Q: The target is thioredoxin-dependent peroxiredoxin: MNTLQVGDKVPDFSSKDQDGNPVKLSDYKGKKLIIFFYPRANTPGCTAEACNLRDNYKELQANGYHILGVSEDGEKKQANFKNKYDFPFPLLADEDHTVINAFGVWGPKKFMGKEYDGLHRTTFLIDGDGTVARVISKVKTKDHAAQILEEA

The starting minibinder is: SHKRRNQVLEAFKKTIEEMEKLYGKDKKFMNLMMDFMADFMEQNKDKIESVTPEDVIKFFDEYFKGFNEPDFIQKKKDFREVLLKHVLEIMN

This is the structural model for those sequences.
């Protein structure tokens, strides 16, 4: 698993949000960006993480951040997730793993001695020039905005 | 001592073994089952020694509430029945 590191330039990507609208990395040129990767819409951990970011959205905006959520869920599931919880940020429907693979967050997970492939919950802070400023691999789902704002 | 934690893990182990016989070739479903079990352990880590069979099944029902795709319905039913059997047997 080749996760992007601090200092890496994010590969350009084109994707779609929950409503099928195109979303490109270049849309965020000159803007700070939080991209949070979550395994599956509507599960407890993913809901807690996204709701925490929603609940602290004004403070994150005040610090210059735009936010994108990404999972392998399709457009309908992402739209239902966003609408159910009133998330104020787009959720990318990355079924083909274009964005997931660009960030290198898909790989082996273990549970009870069994290995299986999946998305690793990871958040990237990206500078306006497209450079990775921070990687958060141990996400505090109920305190994620504070985690982002405290600087590692 | 981590008696309740170990009971939950043993119930999960038995559930995995039985579901592998039924659906082991469906990697998407098996991965979903593993994610559920890992999520349960993480979400309940601070209160794991007070967890009951009813808590496991309530978590299951909430977790899969929106999983209504036709190709998952029977697998979800089988997973729930097998899980309930093992948590009742192992956790009292």
């Amino acid at each position: 698993m080749n996760t992007l590191q601090v200092g890496d330039k994010v590969p350009d990507f084109s994707s779609k949000d929950q409503d099928g609208n195109p979303v490109k990395l270049s849309d965020y040129k000159g803007k700070k960006l939080i991209i949070f990767f979550y395994p599956r819409a509507n599960t407890p951990g993913c809901t807690a993480e996204a709701c925490n970011l929603r609940d602290n959205y004004k403070e994150l905006q005040a610090n210059g951040y735009h936010i994108l959520g990404v999972s392998e869920d399709g457009e309908k599931k992402q739209a239902n997730f966003k609408n159910k919880y009133d998330f104020p940020f787009p959720l990318l429907a990355d079924e083909d793993h274009t964005v997931i693979n660009a960030f290198g967050v898909w790989g082996p997970k273990k549970f009870m001695g069994k290995e299986y492939d999946g998305l690793h919950r990871t958040t990237f802070l990206i500078d306006g020039d497209g450079t990775v400023a921070r990687v958060i691999s141990k996400v505090k789902t109920k305190d994620h905005a504070a985690q982002i704002l405290e600087e590692a | 001592s981590h008696k309740r934690r170990n009971q939950v893990l043993e119930a999960f182990k038995k559930t995995i073994e039985e579901m592998e016989k039924l659906y082991g070739k469906d990697k998407k479903f098996m991965n979903l089952m593993m994610d559920f079990m890992a999520d349960f352990m993480e979400q309940n880590k601070d209160k794991i020694e007070s967890v009951t069979p009813e808590d496991v099944i309530k978590f299951f029902d909430e977790y899969f509430k929106g999983f209504n795709e036709p190709d998952f319905i029977q697998k979800k039913k089988d997973f729930r029945e097998v899980l309930l059997k093992h948590v009742l047997e192992i956790m009292n």

A: The structures and every shift in binding discussed here are computed predictions, with no measurement to confirm them.

Q: The binder's E20, in helix 1, forms a salt bridge with the target's K114. With E20D, would the binder hold the target more firmly?

A: No, it is predicted to hold about as firmly as before. The shorter aspartate keeps the charge but has no lasting target contact, suggesting that the bridge contributes little. The starting design remains the parent sequence.

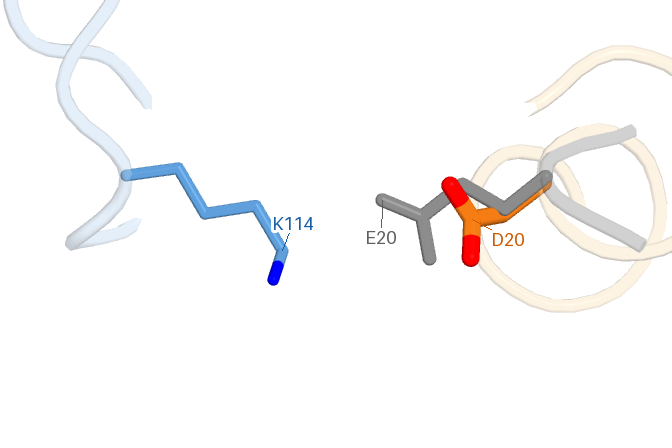
E20D is shown with the old side chain in gray, the new one in orange and the target's K114 in blue. Here and below, any dashes link polar atoms that lie close in one sampled model; only those that persist from model to model count as bonds in the text.

Q: Does binding rise when E20Y replaces that same bridging glutamate with an aromatic ring?

A: No, predicted binding stays flat. Y20 finds no stable partner, and the binder's F12 loses contact with the target's M112. Neither loss appears costly.

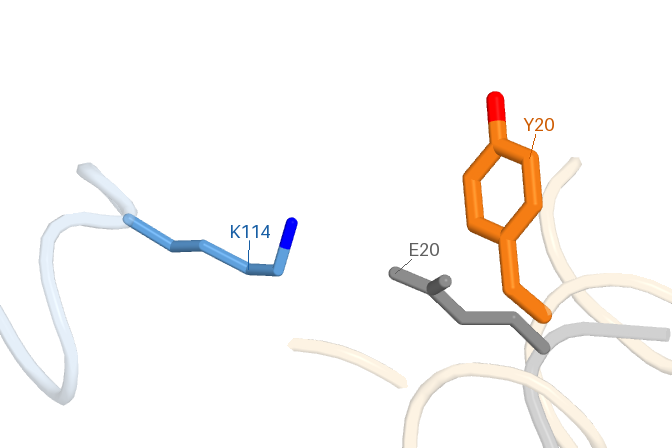
E20Y is shown with the target's K114.

Q: The binder's K13, also in helix 1, rests against the target's M112. What does K13V do to affinity?

A: It leaves predicted affinity about the same. Valine still meets M112, and the binder's M34 now does too. Lysine probably makes this contact through its hydrocarbon stem, which valine can stand in for.

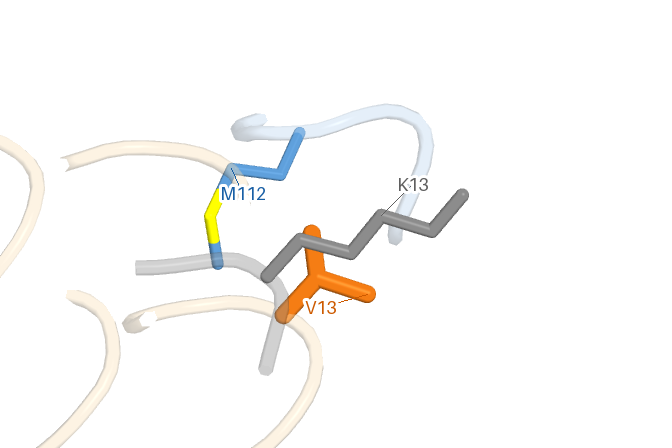
K13V is shown with the target's M112.

Q: Suppose E20Q removes the charge that pairs with the target's K114. What happens to binding?

A: Probably little, according to the prediction. Q20 has no persistent contact, and the binder's Q43 leaves the target's P44. Aspartate, tyrosine and glutamine all give up the salt bridge without a clear penalty, perhaps because water competes well for these charges.

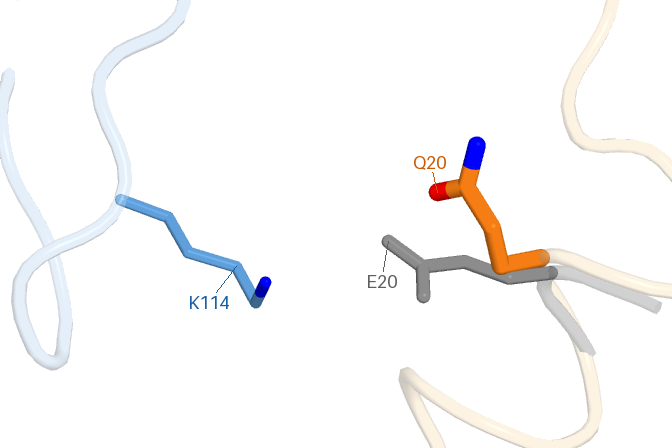
E20Q is shown with the target's K114.

Q: The binder's A38, in helix 2, touches the target's F111, while its loop residue E69 pairs with the target's K77. Would A38E with E69Q be an upgrade?

A: No, a predicted downgrade, so neither is kept. E38 retains F111 and adds a salt bridge to the target's K109 and a hydrogen bond to its Y116, while Q69 only grazes K77. The binder's I16 gains F111, but its M41 loses that ring and its F12 loses M112.

Placing a charge beside a hydrophobic ring may cost more than the new polar bonds repay, although the effect of E69Q cannot be separated out.

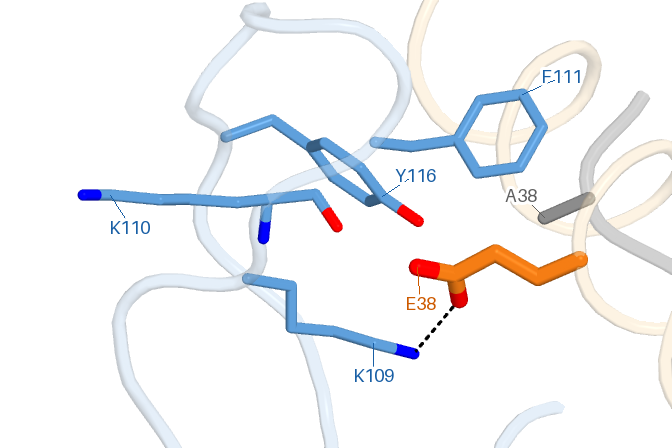
A38E is shown with the target's K109, K110, F111 and Y116.

Q: L9, in the binder's first helix, lies against the target's M112. Is L9M likely to make the binder stickier?

A: No, modelled binding is essentially unchanged. The flexible methionine reaches the target's F111 as well as M112, but one hydrophobic side chain seems to serve about as well as the other.

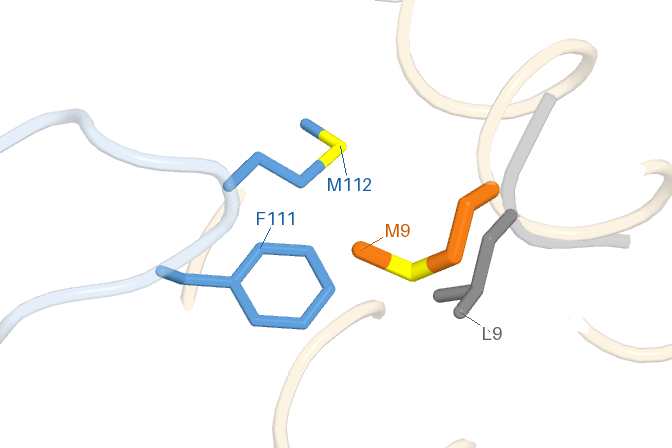
L9M is shown with the target's F111 and M112.

Q: The binder's L32, in helix 2, leans on the target's R40. Would the L32F mutant hold on more firmly?

A: No, its predicted grip is about the same. Phenylalanine still meets R40, while the binder's F12 loses the target's M112. The larger ring finds no new partner, so its bulk apparently adds little.

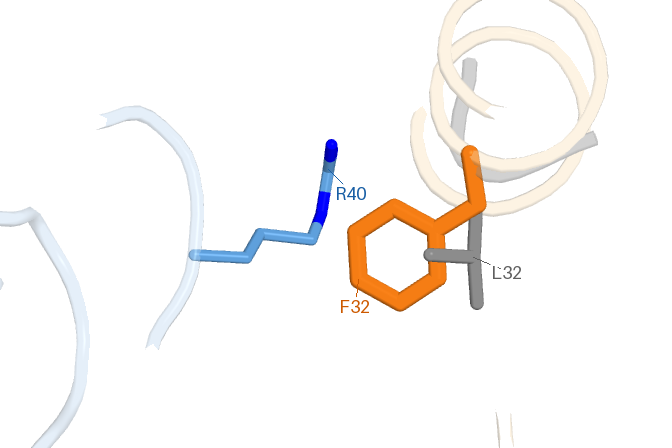
L32F is shown with the target's R40.

Q: M37, in the same binder helix, sits against the target's F111. Does binding rise after M37W?

A: No, predicted binding falls, and the parent sequence keeps methionine. The mutant cannot be placed reliably on the target, so its contacts are unknown. A rigid, bulky indole may not fit where methionine can bend around F111.

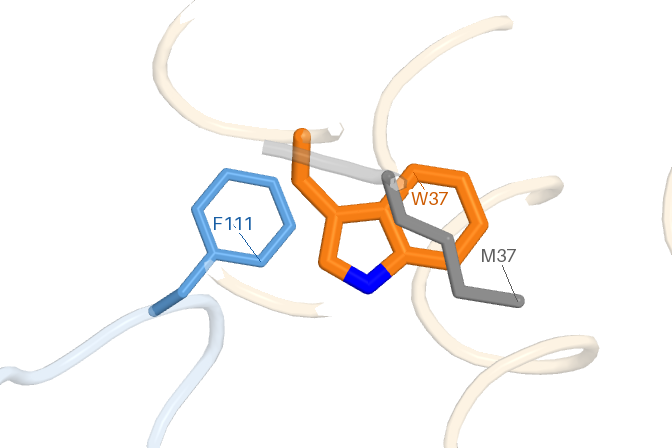
M37W is shown with the target's F111.

Q: H2, in a loop at the start of the binder, has no regular contact with the target. What does H2N do to affinity?

A: It leaves computed affinity much as it is. Asparagine makes no lasting contact either, as expected for a position away from the interface.

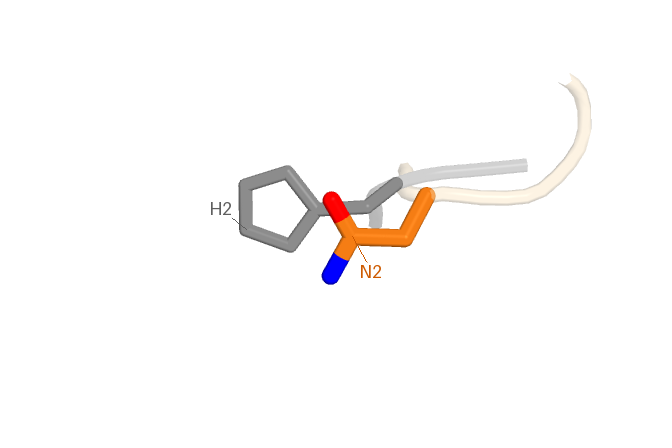
H2N is shown with no target residue close enough to be drawn.

Q: The binder's loop residue F67 touches the target's R40. Suppose F67W is introduced: what happens to binding?

A: Little change is expected. Tryptophan keeps R40 and extends to the target's K77. Aromatic rings can lie along the stems of basic side chains, but the added reach brings no evident benefit here.

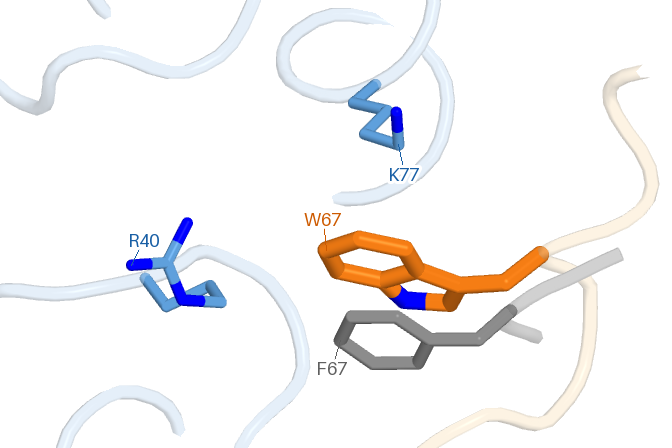
F67W is shown with the target's R40 and K77.

Q: Suppose L32I replaces the binder's leucine beside the target's R40. Would that be an upgrade?

A: Yes, a predicted upgrade, and L32I joins the parent sequence. Isoleucine still touches R40, and the binder's F12 loses the target's M112. L32F shows the same pattern without a gain, so the contacts do not explain the result. Branching nearer the backbone may simply fit this spot better.

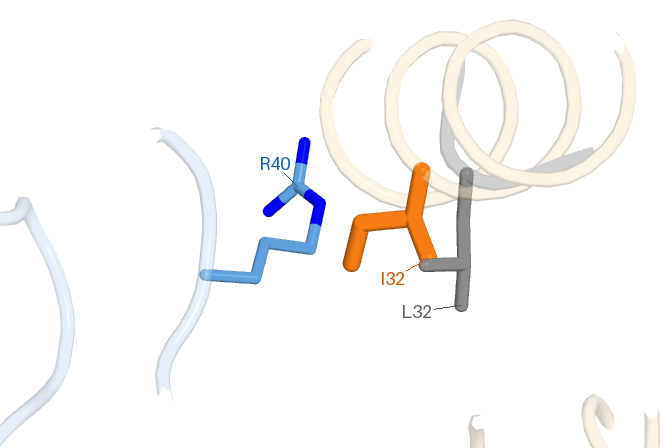
L32I is shown with the target's R40.

Q: In this parent sequence, M34 in helix 2 touches the target's F111, K114 and Y116. Its neighbour D35 forms salt bridges with the target's R40 and K109, and both touches and hydrogen-bonds to Y116. Is M34V with D35E likely to make the binder stickier?

A: No, it is predicted to be less sticky, and both mutations are dropped. V34 keeps F111 and Y116 but loses K114, and E35 retains only the bridge to R40. Valine may be too short to span its site, and glutamate too long to position its charge among aspartate's partners. Either or both could be responsible.

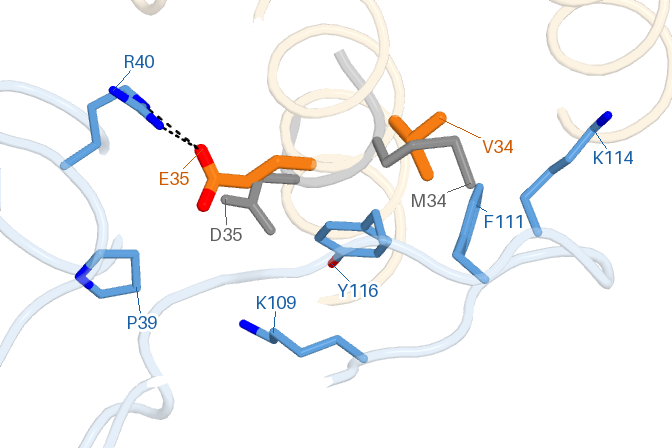
M34V and D35E are shown with the target's P39, R40, K109, F111, K114 and Y116.

Q: The binder's N31, in helix 2, contacts the target's Y116 and hydrogen-bonds to the backbone of its D117. With N31A, would the binder hold on more firmly?

A: Yes, more firmly in the prediction, so the parent sequence now carries N31A and L32I. Alanine keeps the Y116 contact and gives up the hydrogen bond. The target's F111 gains contact with the binder's I16 and loses it with M34. Alanine favors helices and has no amide to strip of water, which may outweigh the lost bond.

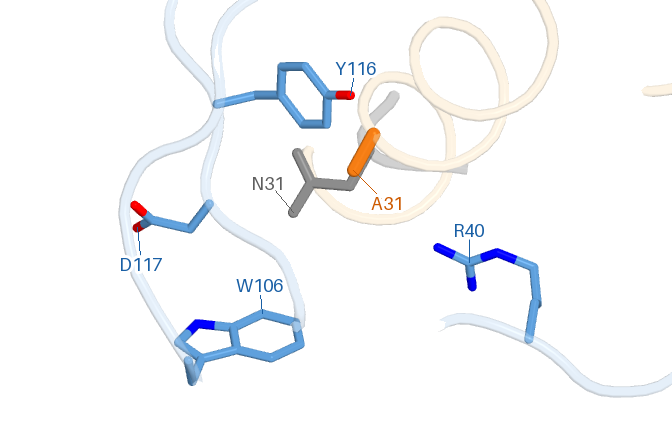
N31A is shown with the target's R40, W106, Y116 and D117.

Q: Q43, further along the binder's helix 2, rests on the target's P44. Does binding rise after Q43F?

A: No, modelled binding stays flat, and glutamine is retained. Phenylalanine touches the same proline. Aromatic rings often pair well with proline, but this one seems to offer no advantage.

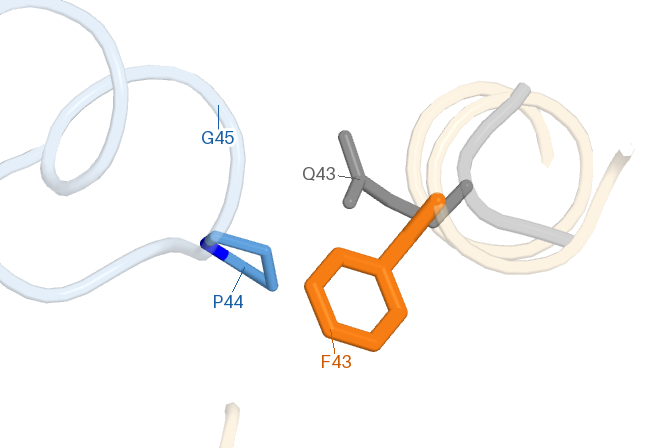
Q43F is shown with the target's P44 and G45.

Q: The binder's M34 now touches the target's K114 and Y116, while F72, in binder helix 4, has no sustained target contact. What does M34Y with F72M do to affinity?

A: It raises predicted affinity by a large margin, and both are carried forward. Y34 reaches the target's F111 as well as K114 and Y116, while M72 still has no settled partner. The binder's D39 gains a hydrogen bond to the backbone of the target's G45. Its Q43 trades the target's P44 for G45 and hydrogen-bonds to T141, and its I16 loses F111.

Tyrosine plausibly fills the space among the target's aromatic rings and lysine stem better than methionine. However, F72M could alter how the binder's helices settle, and neither mutation appears alone, so the credit belongs to the pair.

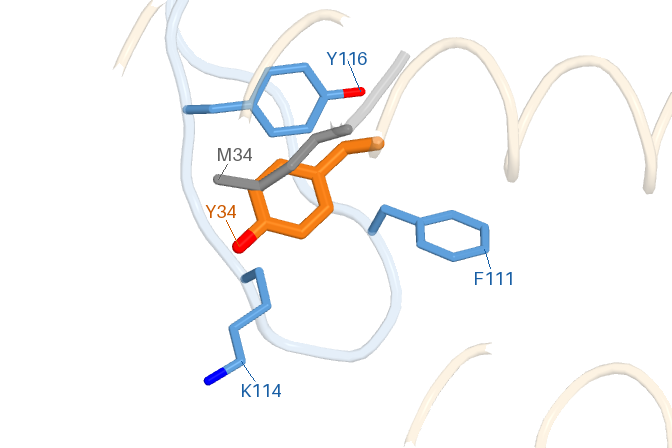
M34Y is shown with the target's F111, K114 and Y116.

Q: Which sequence is best overall?

A: The one combining N31A, L32I, M34Y and F72M, which is predicted to bind far better than the start: SHKRRNQVLEAFKKTIEEMEKLYGKDKKFMAIMYDFMADFMEQNKDKIESVTPEDVIKFFDEYFKGFNEPDMIQKKKDFREVLLKHVLEIMN

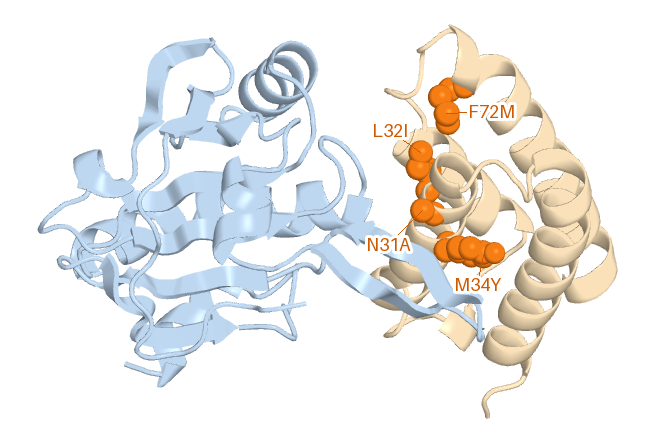
The whole complex is shown with the target in pale blue, the binder in pale orange and the side chains that differ from the start as orange spheres.

Q: What does this target want from a binder?

A: The predictions favor a helix that brings well-fitted hydrophobic side chains to the target's F111, K114 and Y116. On the binder, that means a small alanine at 31, tyrosine at 34 (accompanied by methionine at 72), and M37, A38 and M41 around F111. Beside the target's R40, they favor isoleucine over leucine or phenylalanine at 32, and they retain the short aspartate at 35, which links R40, K109 and Y116.

Around this core, the binder's F59 and Y63 cover the target's P44, while its D39 and Q43 supply hydrogen bonds nearby. Binder positions 2, 9, 13, 20, 43 and 67 tolerate the mutations tried, with little predicted change.

The predictions argue against tryptophan at 37, A38E combined with E69Q, and M34V combined with D35E. Overall, they appear to favor a close fit along helix 2 over extra salt bridges or bulk alone.